Mutating an antibody Fv against the exosporium leader peptide

The target is the exosporium leader peptide from Paenibacillaceae.

Target sequence: MTQLIDFRTSTNIVLANEGFPATTFPLGTPVAFGQVGLNVTPSDDNGGIRVLIKGEVGLFIFPDLEFDPVFQVDVVRGTTMNDPIISTTFVQYLAEIPGIQDITITAADFNVPPPQAGPLIYTIFATSVNVELGRPGPENFNASAYTG

Starting heavy (HC) and light (LC) chains, each numbered sequentially: VH: EVQLQESGPSLVKPSQTLSLTCSVTGDIITNRRWSWIRKFPGNKLEYMGYIKSDGLISYHPSLKSRISITRDTSKNQYYLQLNSVTTEDTATYYCASGSTAVWGAGTTVTVSS VL: DIVLTQSPATLSVTPGDSVSLSCRASQSIEWATHWYQQKSHESPRLLIKYTPLSISGIPSRFSGSGSGTDFTLSINSVETEDFGMYFCQQVAEPIKTFGGGTKLEIK

In silico complex, binder last:
């Protein structure tokens, strides 16, 4: 029988347009917008550890962009982009259509090695690949660990 | 890094066609939008129009009847033609990226008999 | 067309003074304003984009503010290299328009 081990949430920006337009996604630099630490130990493992991951990130397409924007969202097991990547999502937009866009993602991790010490960490990153984009929010991230 | 350089005649007679070339380095001409802007005596700036990555054009309404913006992808250049010029077209002409973030050095064109 | 009105036309200051340059739009452009500097014998240089957003390589003494129809470029402690022309630009529409400019000159 599937058992919930732990559920953690990370909310970075609750409301869209808070602080806009002063905060941006810079060109080409991954920005962590959510991180959770799940309380998972080797003794929890009963037939494998599975993790369900959900994220939401808002962005703003400025008028007068040179290029059609490309936006990337990565889910990592760990703390940095050098750790195992669980999911990568690319979205391309039209420069001629400025305004707010919202991205939701669902990702899963399976056969997850339980950490010997400390939390099982997942981090979500946004990268504005080819232009600077607005960062109006919202920004939400959560993960649930299961076994059985 | 993107660089732009205008070239063409510095003197054009009234009623003739003004033709300018913008040479682009540091990017492929089809990767972004490119524009022409002019600065009149007295420091007034006018955005004349642009050519998009797909080759479609847009012109300032006041110039639409006599302006043409074209490009040559093999030479990595784009061009301005302005027909039927008058002394009121005397200005410094700039090529620029479509966002106007990167500007050429500008070339001064005098329309005079 | 969106008309941008800059004031004053000329601003005479002593180095070290702090100044504000005004740009007013004929209709709301929310925050879609850029600011340019043009020194003598040079092409325009982008200083500030989308009202308050900084540009890499531009001194921090330059800042932008405003919204809707009223926009301001502020220069904190003017330096001798800052004298020249300043233009605001609206980027809310595909055919952009510029303000008439403010000349910043030494008193």
């Amino acid at each position: 029988m599937t058992q919930l081990i732990d559920f953690r949430t990370s909310t970075n920006i609750v409301l869209a347009n808070e602080g806009f337009p002063a905060t941006t996604f810079p060109l080409g630099t991954p920005v962590a917008f959510g991180q959770v630490g799940l309380n998972v130990t080797p003794s929890d493992d009963n037939g494998g550890i599975r993790v369900l991951i959900k994220g939401e990130v808002g962005l703003f397409i400025f008028p007068d962009l040179e290029f059609d924007p490309v936006f990337q969202v990565d889910v990592v097991r760990g703390t940095t982009m050098n750790d195992p990547i669980i999911s990568t999502t690319f979205v391309q937009y039209l420069a001629e259509i400025p305004g707010i866009q919202d991205i939701t993602i669902t990702a899963a991790d399976f056969n997850v090695p339980p950490p010997q010490a400390g939390p099982l960490i997942y981090t979500i990153f946004a990268t504005s690949v080819n232009v600077e984009l607005g960062r109006p929010g919202p920004e939400n991230f959560n993960a649930s660990a299961y076994t059985g | 890094e993107v660089q732009l350089q205008e070239s063409g005649p510095s003197l054009v007679k009234p009623s003739q066609t003004l033709s300018l070339t913008c040479s682009v380095t540091g990017d492929i001409i089809t990767n972004r939008r490119w524009s022409w802007i002019r600065k009149f005596p007295g420091n007034k700036l006018e955005y004349m129009g642009y050519i998009k990555s797909d080759g479609l054009i847009s012109y300032h309404p006041s110039l639409k009847s006599r302006i043409s913006i074209t490009r040559d992808t093999s030479k990595n250049q784009y061009y301005l033609q302005l027909n039927s010029v008058t002394t009121e077209d005397t200005a410094t002409y700039y090529c620029a990226s479509g966002s106007t973030a990167v500007w050429g050095a500008g070339t001064t064109v005098t329309v005079s008999s | 067309d969106i008309v941008l009105t800059q004031s004053p036309a000329t601003l005479s200051v002593t180095p070290g003074d702090s100044v504000s340059l005004s740009c007013r739009a004929s209709q709301s452009i929310e925050w879609a304003t850029h600011w340019y500097q043009q020194k003598s014998h040079e092409s325009p240089r982008l200083l500030i984009k989308y009202t308050p957003l900084s540009i890499s390589g531009i001194p921090s003494r330059f800042s932008g503010s405003g919204s809707g129809t009223d926009f301001t470029l502020s220069i904190n402690s003017v330096e001798t290299e800052d004298f020249g022309m300043y233009f605001c630009q609206q980027v809310a529409e595909p055919i952009k328009t510029f303000g008439g400019g403010t000349k910043l000159e030494i008193k």

All structures and outcomes here are computed predictions about the binding interface, not measurements.

1. Do HC Gly98Phe and LC Leu53Arg together raise, lower or preserve predicted binding? They lower it. In CDR-H3, HC Phe98 rests on target Asp64 and hydrogen-bonds through its backbone to Glu66, both barely reached by glycine. In CDR-L2, LC Arg53 gives up leucine's packing on target Ala22, Thr24 and Phe62 for contact with Phe20 and a salt bridge to Glu132. HC Arg33 loses its bridge to target Asp64. Charge may suit leucine's largely nonpolar patch poorly, though neither mutation is isolated.

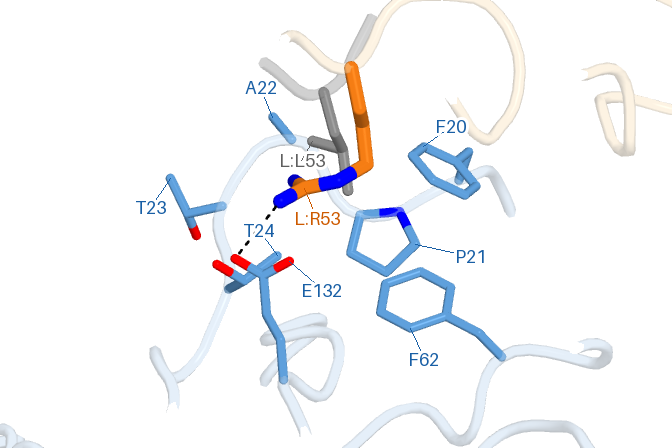
LC Leu53Arg near target Ala22, Thr24, Phe62 and Glu132, with the old side chain gray, the new one orange and target residues blue. Here and below, any dashes link polar atoms that lie close in one sampled model; the discussion ignores those that don't recur across predictions.

2. Does pairing HC Ser99Thr with LC Tyr50Ile improve binding, or is it a liability? It's a predicted liability, and the mutant has no reliable pose. Originally, HC Ser99 hydrogen-bonds to target Glu66, while LC Tyr50 lies against target Phe62 and Pro63 and bonds to the latter's backbone. Isoleucine lacks both ring and hydroxyl, and threonine adds a branch, so either could be responsible.

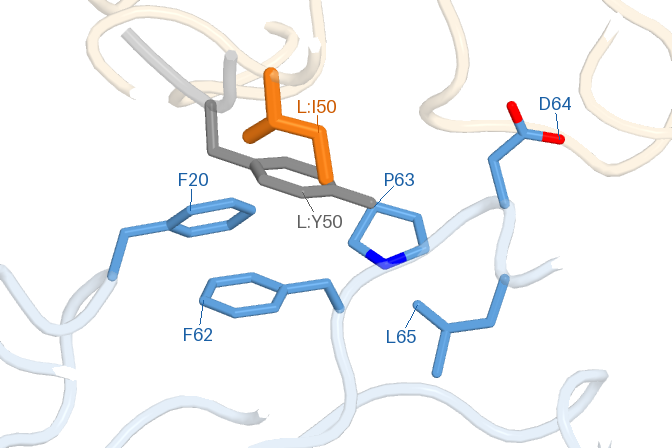
LC Tyr50Ile beside target Phe62 and Pro63.

3. Is LC Tyr50Trp alone bad news for binding? Yes, the prediction is worse. Tryptophan spreads over target Phe20, Phe62, Pro63 and Asp64 but loses the hydrogen bond to the Pro63 backbone. LC Trp31 also comes away from target Phe60, Phe62 and Pro63. The larger ring seems to cost a polar anchor and displace a neighbor.

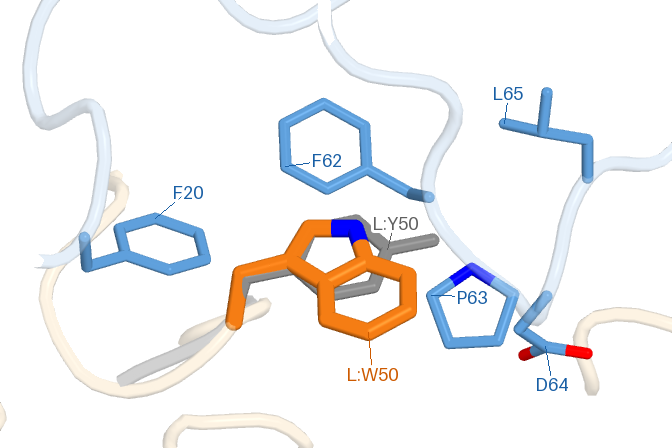
LC Tyr50Trp among target Phe20, Phe62, Pro63 and Asp64.

4. Do HC Lys52Tyr and LC Trp31Gly raise, lower or preserve predicted binding? They raise it, and both carry forward. In CDR-H2, HC Tyr52 forfeits lysine's salt bridge to target Glu96. In CDR-L1, tryptophan's packing on target Phe20, Phe60, Phe62 and Pro63 shrinks to a graze of Phe20, which LC Glu30 and Ala32 now meet. HC Ser97 loses its hydrogen bond to target Glu66. Removing bulk may let the loop settle, but the contacts don't readily explain the gain.

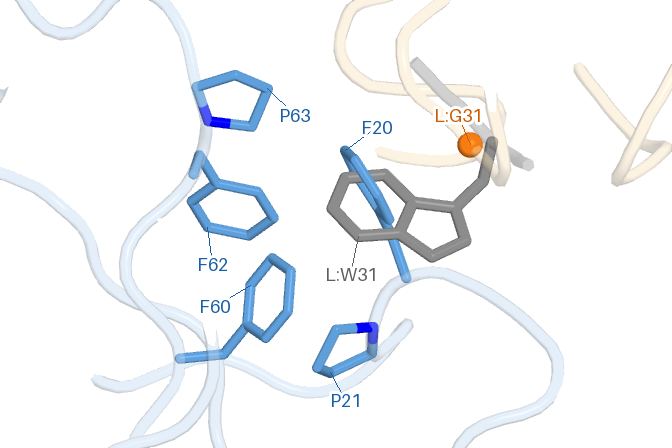
LC Trp31Gly facing target Phe20, Phe60, Phe62 and Pro63.

5. Does LC Leu53Ile improve binding, or is it a liability? Neither; it's predicted to be neutral, and leucine stays. Isoleucine keeps target Thr24 and Phe62 while letting go of Ala22. The patch apparently accepts either medium-sized aliphatic shape.

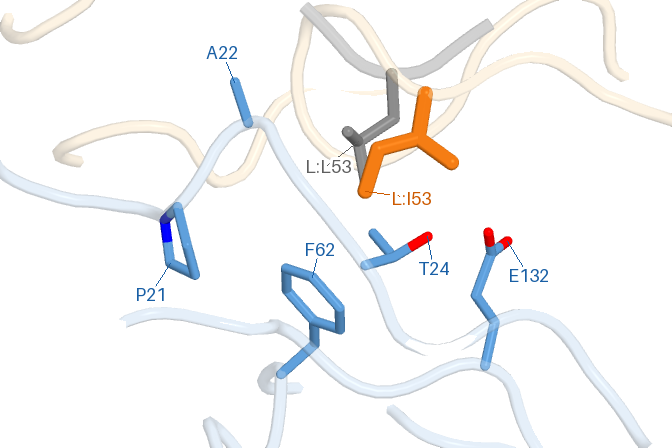
LC Leu53Ile near target Ala22, Thr24 and Phe62.

6. Is LC Ala32Phe bad news for binding? No, it's neither good nor bad in the prediction, so alanine stays. The ring reaches beyond target Phe20 to Phe60 and Pro63. HC Ser97 and LC His34 gain hydrogen bonds to target Glu66 and Asp64, respectively, while LC Glu30 leaves Phe20. There is evidently room for a ring, but the added contacts bring no clear benefit.

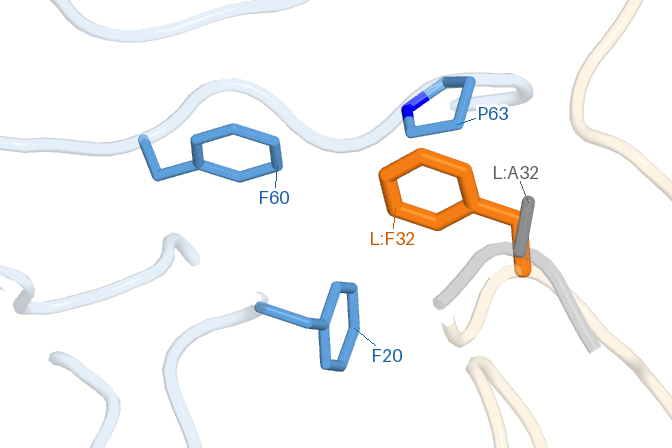
LC Ala32Phe beside target Phe20, Phe60 and Pro63.

7. Do HC Ser99Asp, LC Tyr50Trp and LC Leu53Tyr raise, lower or preserve predicted binding? They lower it sharply, leaving no dependable pose. Aspartate puts a negative charge where serine bonded to target Glu66, which could cause repulsion. Larger rings also replace both CDR-L2 residues that lay against target Phe62. LC Tyr50Trp was already unfavorable alone, but the blame here can't be divided.

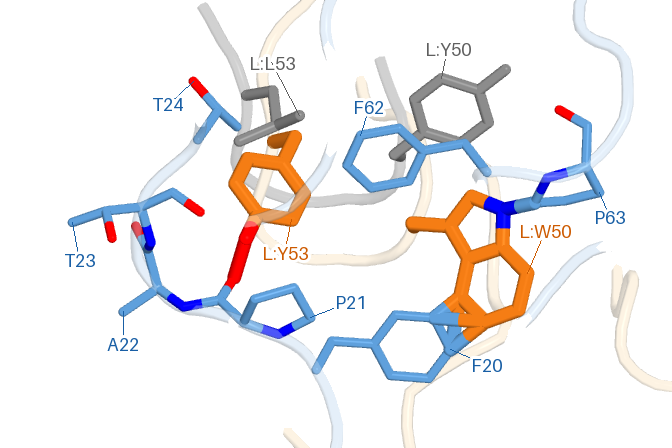
LC Leu53Tyr and Tyr50Trp near target Phe20, Ala22, Thr24, Phe62 and Pro63.

8. Does combining HC Tyr52Phe with LC Pro94Ser improve binding, or is it a liability? It's a predicted liability. HC Phe52 leans on target Glu96, where tyrosine had no lasting contact, and HC Arg33 gains a salt bridge to that glutamate. LC position 94, in CDR-L3, holds no stable contact either way. The contacts don't account for the decline, though losing proline might loosen the loop.

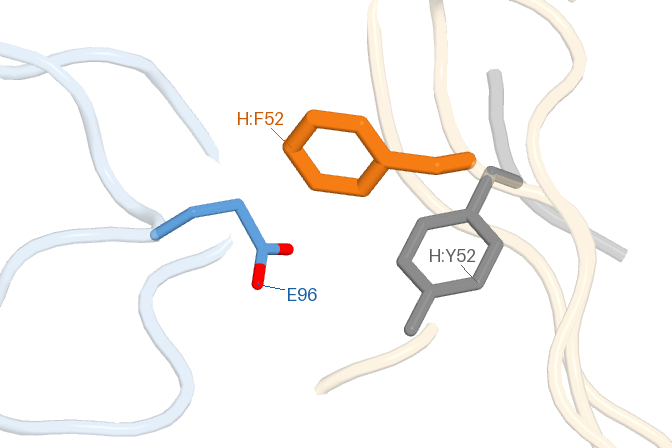
HC Tyr52Phe next to target Glu96.

9. Are HC Gly98Lys, HC Ser99Asn and LC Tyr50Phe together bad news for binding? Yes, they're predicted to be. HC Lys98 bridges to target Glu96 and hydrogen-bonds with Leu65 and Glu66, while HC Arg33 releases Asp64. HC Asn99 touches target Asp64 and Glu66 without serine's hydrogen bonds. LC Phe50 keeps its packing but, lacking a hydroxyl, loses the bond to target Pro63. These lost bonds may outweigh the new ones.

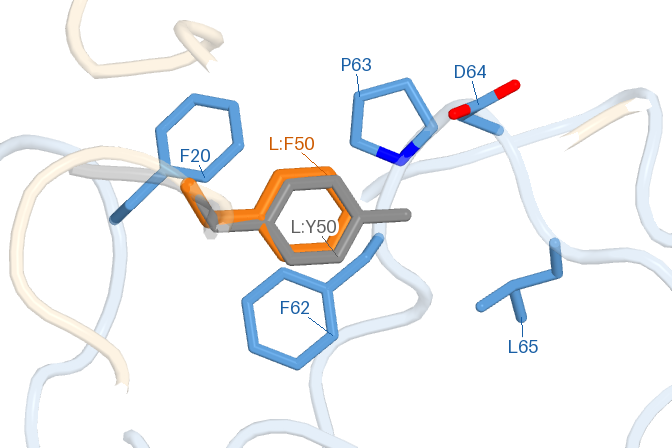
LC Tyr50Phe against target Phe20, Phe62 and Pro63.

10. Does HC Arg33His raise, lower or preserve predicted binding? It lowers it. This CDR-H1 residue trades a salt bridge to target Asp64 for packing on Glu66, Phe67 and Ala95 and a backbone hydrogen bond with Glu66. HC Ser97 and LC Tyr50 gain hydrogen bonds, but HC Asp54 ends up near the like-charged target Glu96. Shorter and mostly neutral, histidine probably offsets this acidic surface less well than arginine.

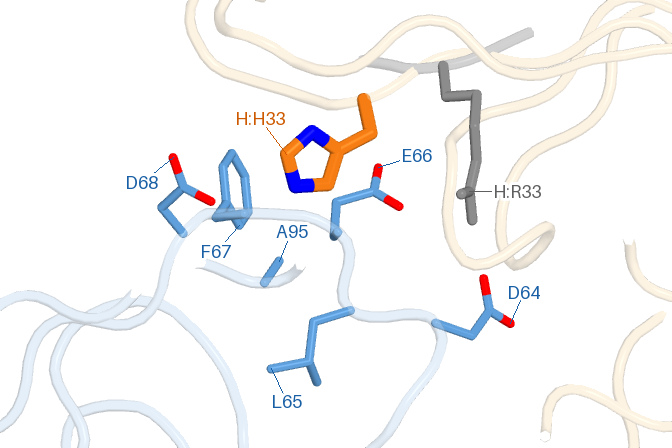
HC Arg33His near target Asp64, Glu66, Phe67 and Ala95.

11. Does HC Gly98Lys alone improve binding, or is it a liability? It improves predicted binding and joins the best design so far. Where glycine only brushed the target, lysine forms a salt bridge with Asp64. HC Arg33 leaves that aspartate, bridges to target Asp68 and Glu96, and bonds through its backbone to Glu66. The extra positive charge seems to let the binder engage more of the acidic cluster. This also suggests that mutant 9 suffered from its other mutations.

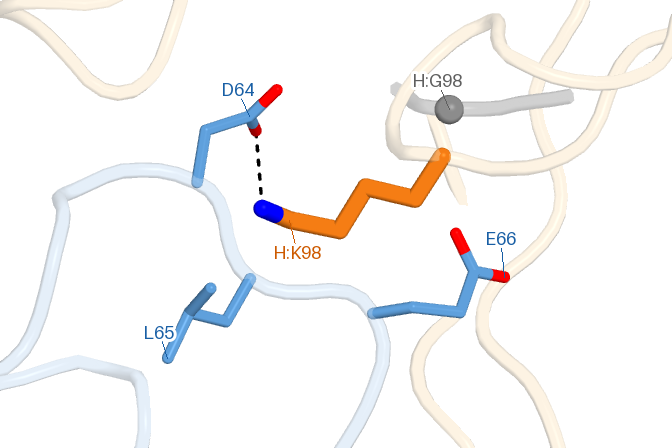
HC Gly98Lys beside target Asp64, Leu65 and Glu66.

12. Are HC Tyr52Lys and LC Gly31Leu bad news for binding? No, the prediction hardly moves, and neither is kept. HC Tyr52 by now rests on target Glu96, whereas the restored lysine scarcely reaches it, perhaps because HC Arg33 already pairs with it. LC Leu31 makes fuller contact with target Phe20 than glycine does, and HC Arg33 shifts a hydrogen bond from the backbone of target Leu65 to that of Glu66. Small gains and losses may cancel.

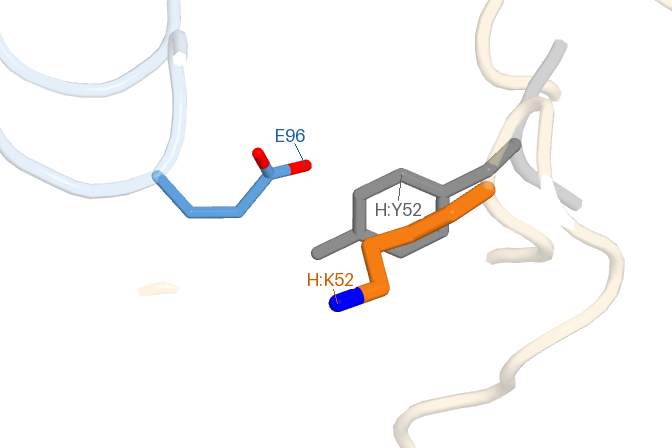
HC Tyr52Lys next to target Glu96.

13. Do HC Ser97Tyr, LC Val91Asp and LC Lys96Pro raise, lower or preserve predicted binding? They lower it greatly, and no trustworthy pose emerges. Beforehand, LC Val91 and Lys96 in CDR-L3 both press on target Asp64, with lysine forming a salt bridge. The mutant removes that positive charge and adds a negative one, plausibly repelling Asp64. Tyrosine may also crowd target Glu66, which serine only skimmed.

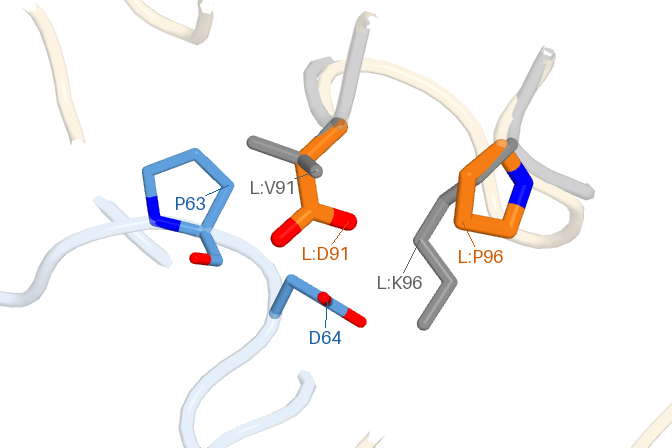
LC Val91Asp and Lys96Pro near target Pro63 and Asp64, with the mutant overlaid on the earlier design's pose.

14. Do HC Ser58Asp, HC Ser97Thr and LC Pro52Ser improve binding, or are they a liability? They improve predicted binding, and all are kept. With its extra methyl group, HC Thr97 fits against target Glu66 more fully than serine. HC Tyr52 also gains a hydrogen bond to target Glu96. HC position 58 and LC position 52 have no persistent target contact before or after. They could act indirectly, so no single mutation earns the credit.

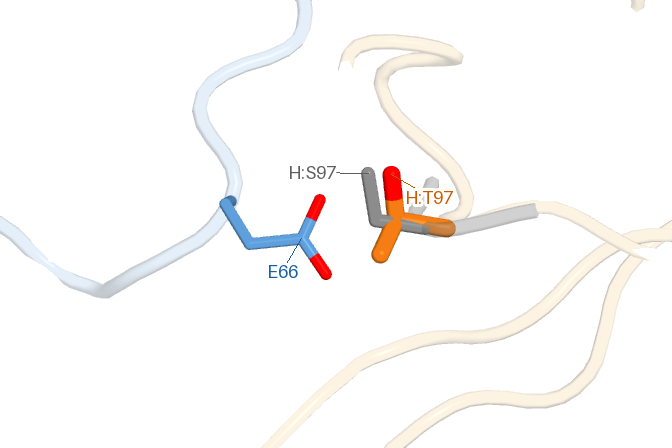
HC Ser97Thr beside target Glu66.

The best design overall is mutant 14, carrying HC Lys52Tyr, Ser58Asp, Ser97Thr and Gly98Lys with LC Trp31Gly and Pro52Ser. Its predicted binding is far better than the starting design's, and its interface is modelled with confidence.

Final sequences: VH: EVQLQESGPSLVKPSQTLSLTCSVTGDIITNRRWSWIRKFPGNKLEYMGYIYSDGLIDYHPSLKSRISITRDTSKNQYYLQLNSVTTEDTATYYCATKSTAVWGAGTTVTVSS VL: DIVLTQSPATLSVTPGDSVSLSCRASQSIEGATHWYQQKSHESPRLLIKYTSLSISGIPSRFSGSGSGTDFTLSINSVETEDFGMYFCQQVAEPIKTFGGGTKLEIK

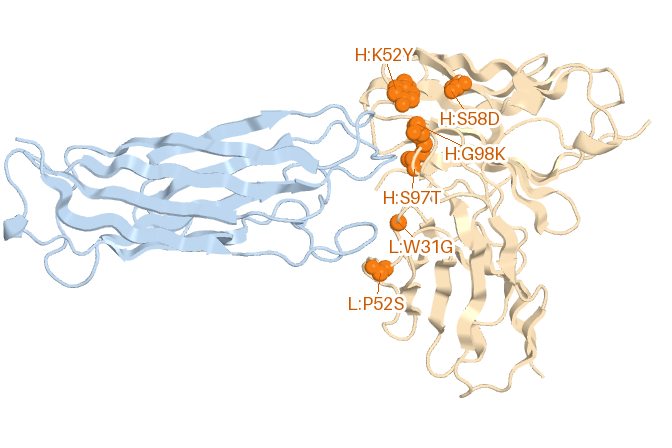
The whole final complex, with the target pale blue, the binder pale orange and side chains that differ from the start as orange spheres.

What does this target want from a binder? The predictions favor long, positive side chains facing its acidic loops: HC Lys98 and LC Lys96 at target Asp64, and HC Arg33 at Asp68 and Glu96. Framework LC Lys49 also pairs with target Glu132, though it is never varied. Target Glu66 is met by small hydroxyl-bearing residues, HC Thr97 and Ser99, and Glu96 by the hydroxyl of HC Tyr52.

On the nonpolar side, the predictions favor tyrosine at LC position 50, whose ring covers target Phe20, Phe62 and Pro63 while it bonds to the Pro63 backbone. They accept leucine or isoleucine at LC position 53, and show no need for bulk at LC positions 31 and 32. They disfavor replacing HC Arg33 with histidine or LC Tyr50 with tryptophan. On evidence from combined mutations only, they also argue against replacing HC Ser99 or placing acidic residues beside target Asp64 and Glu66.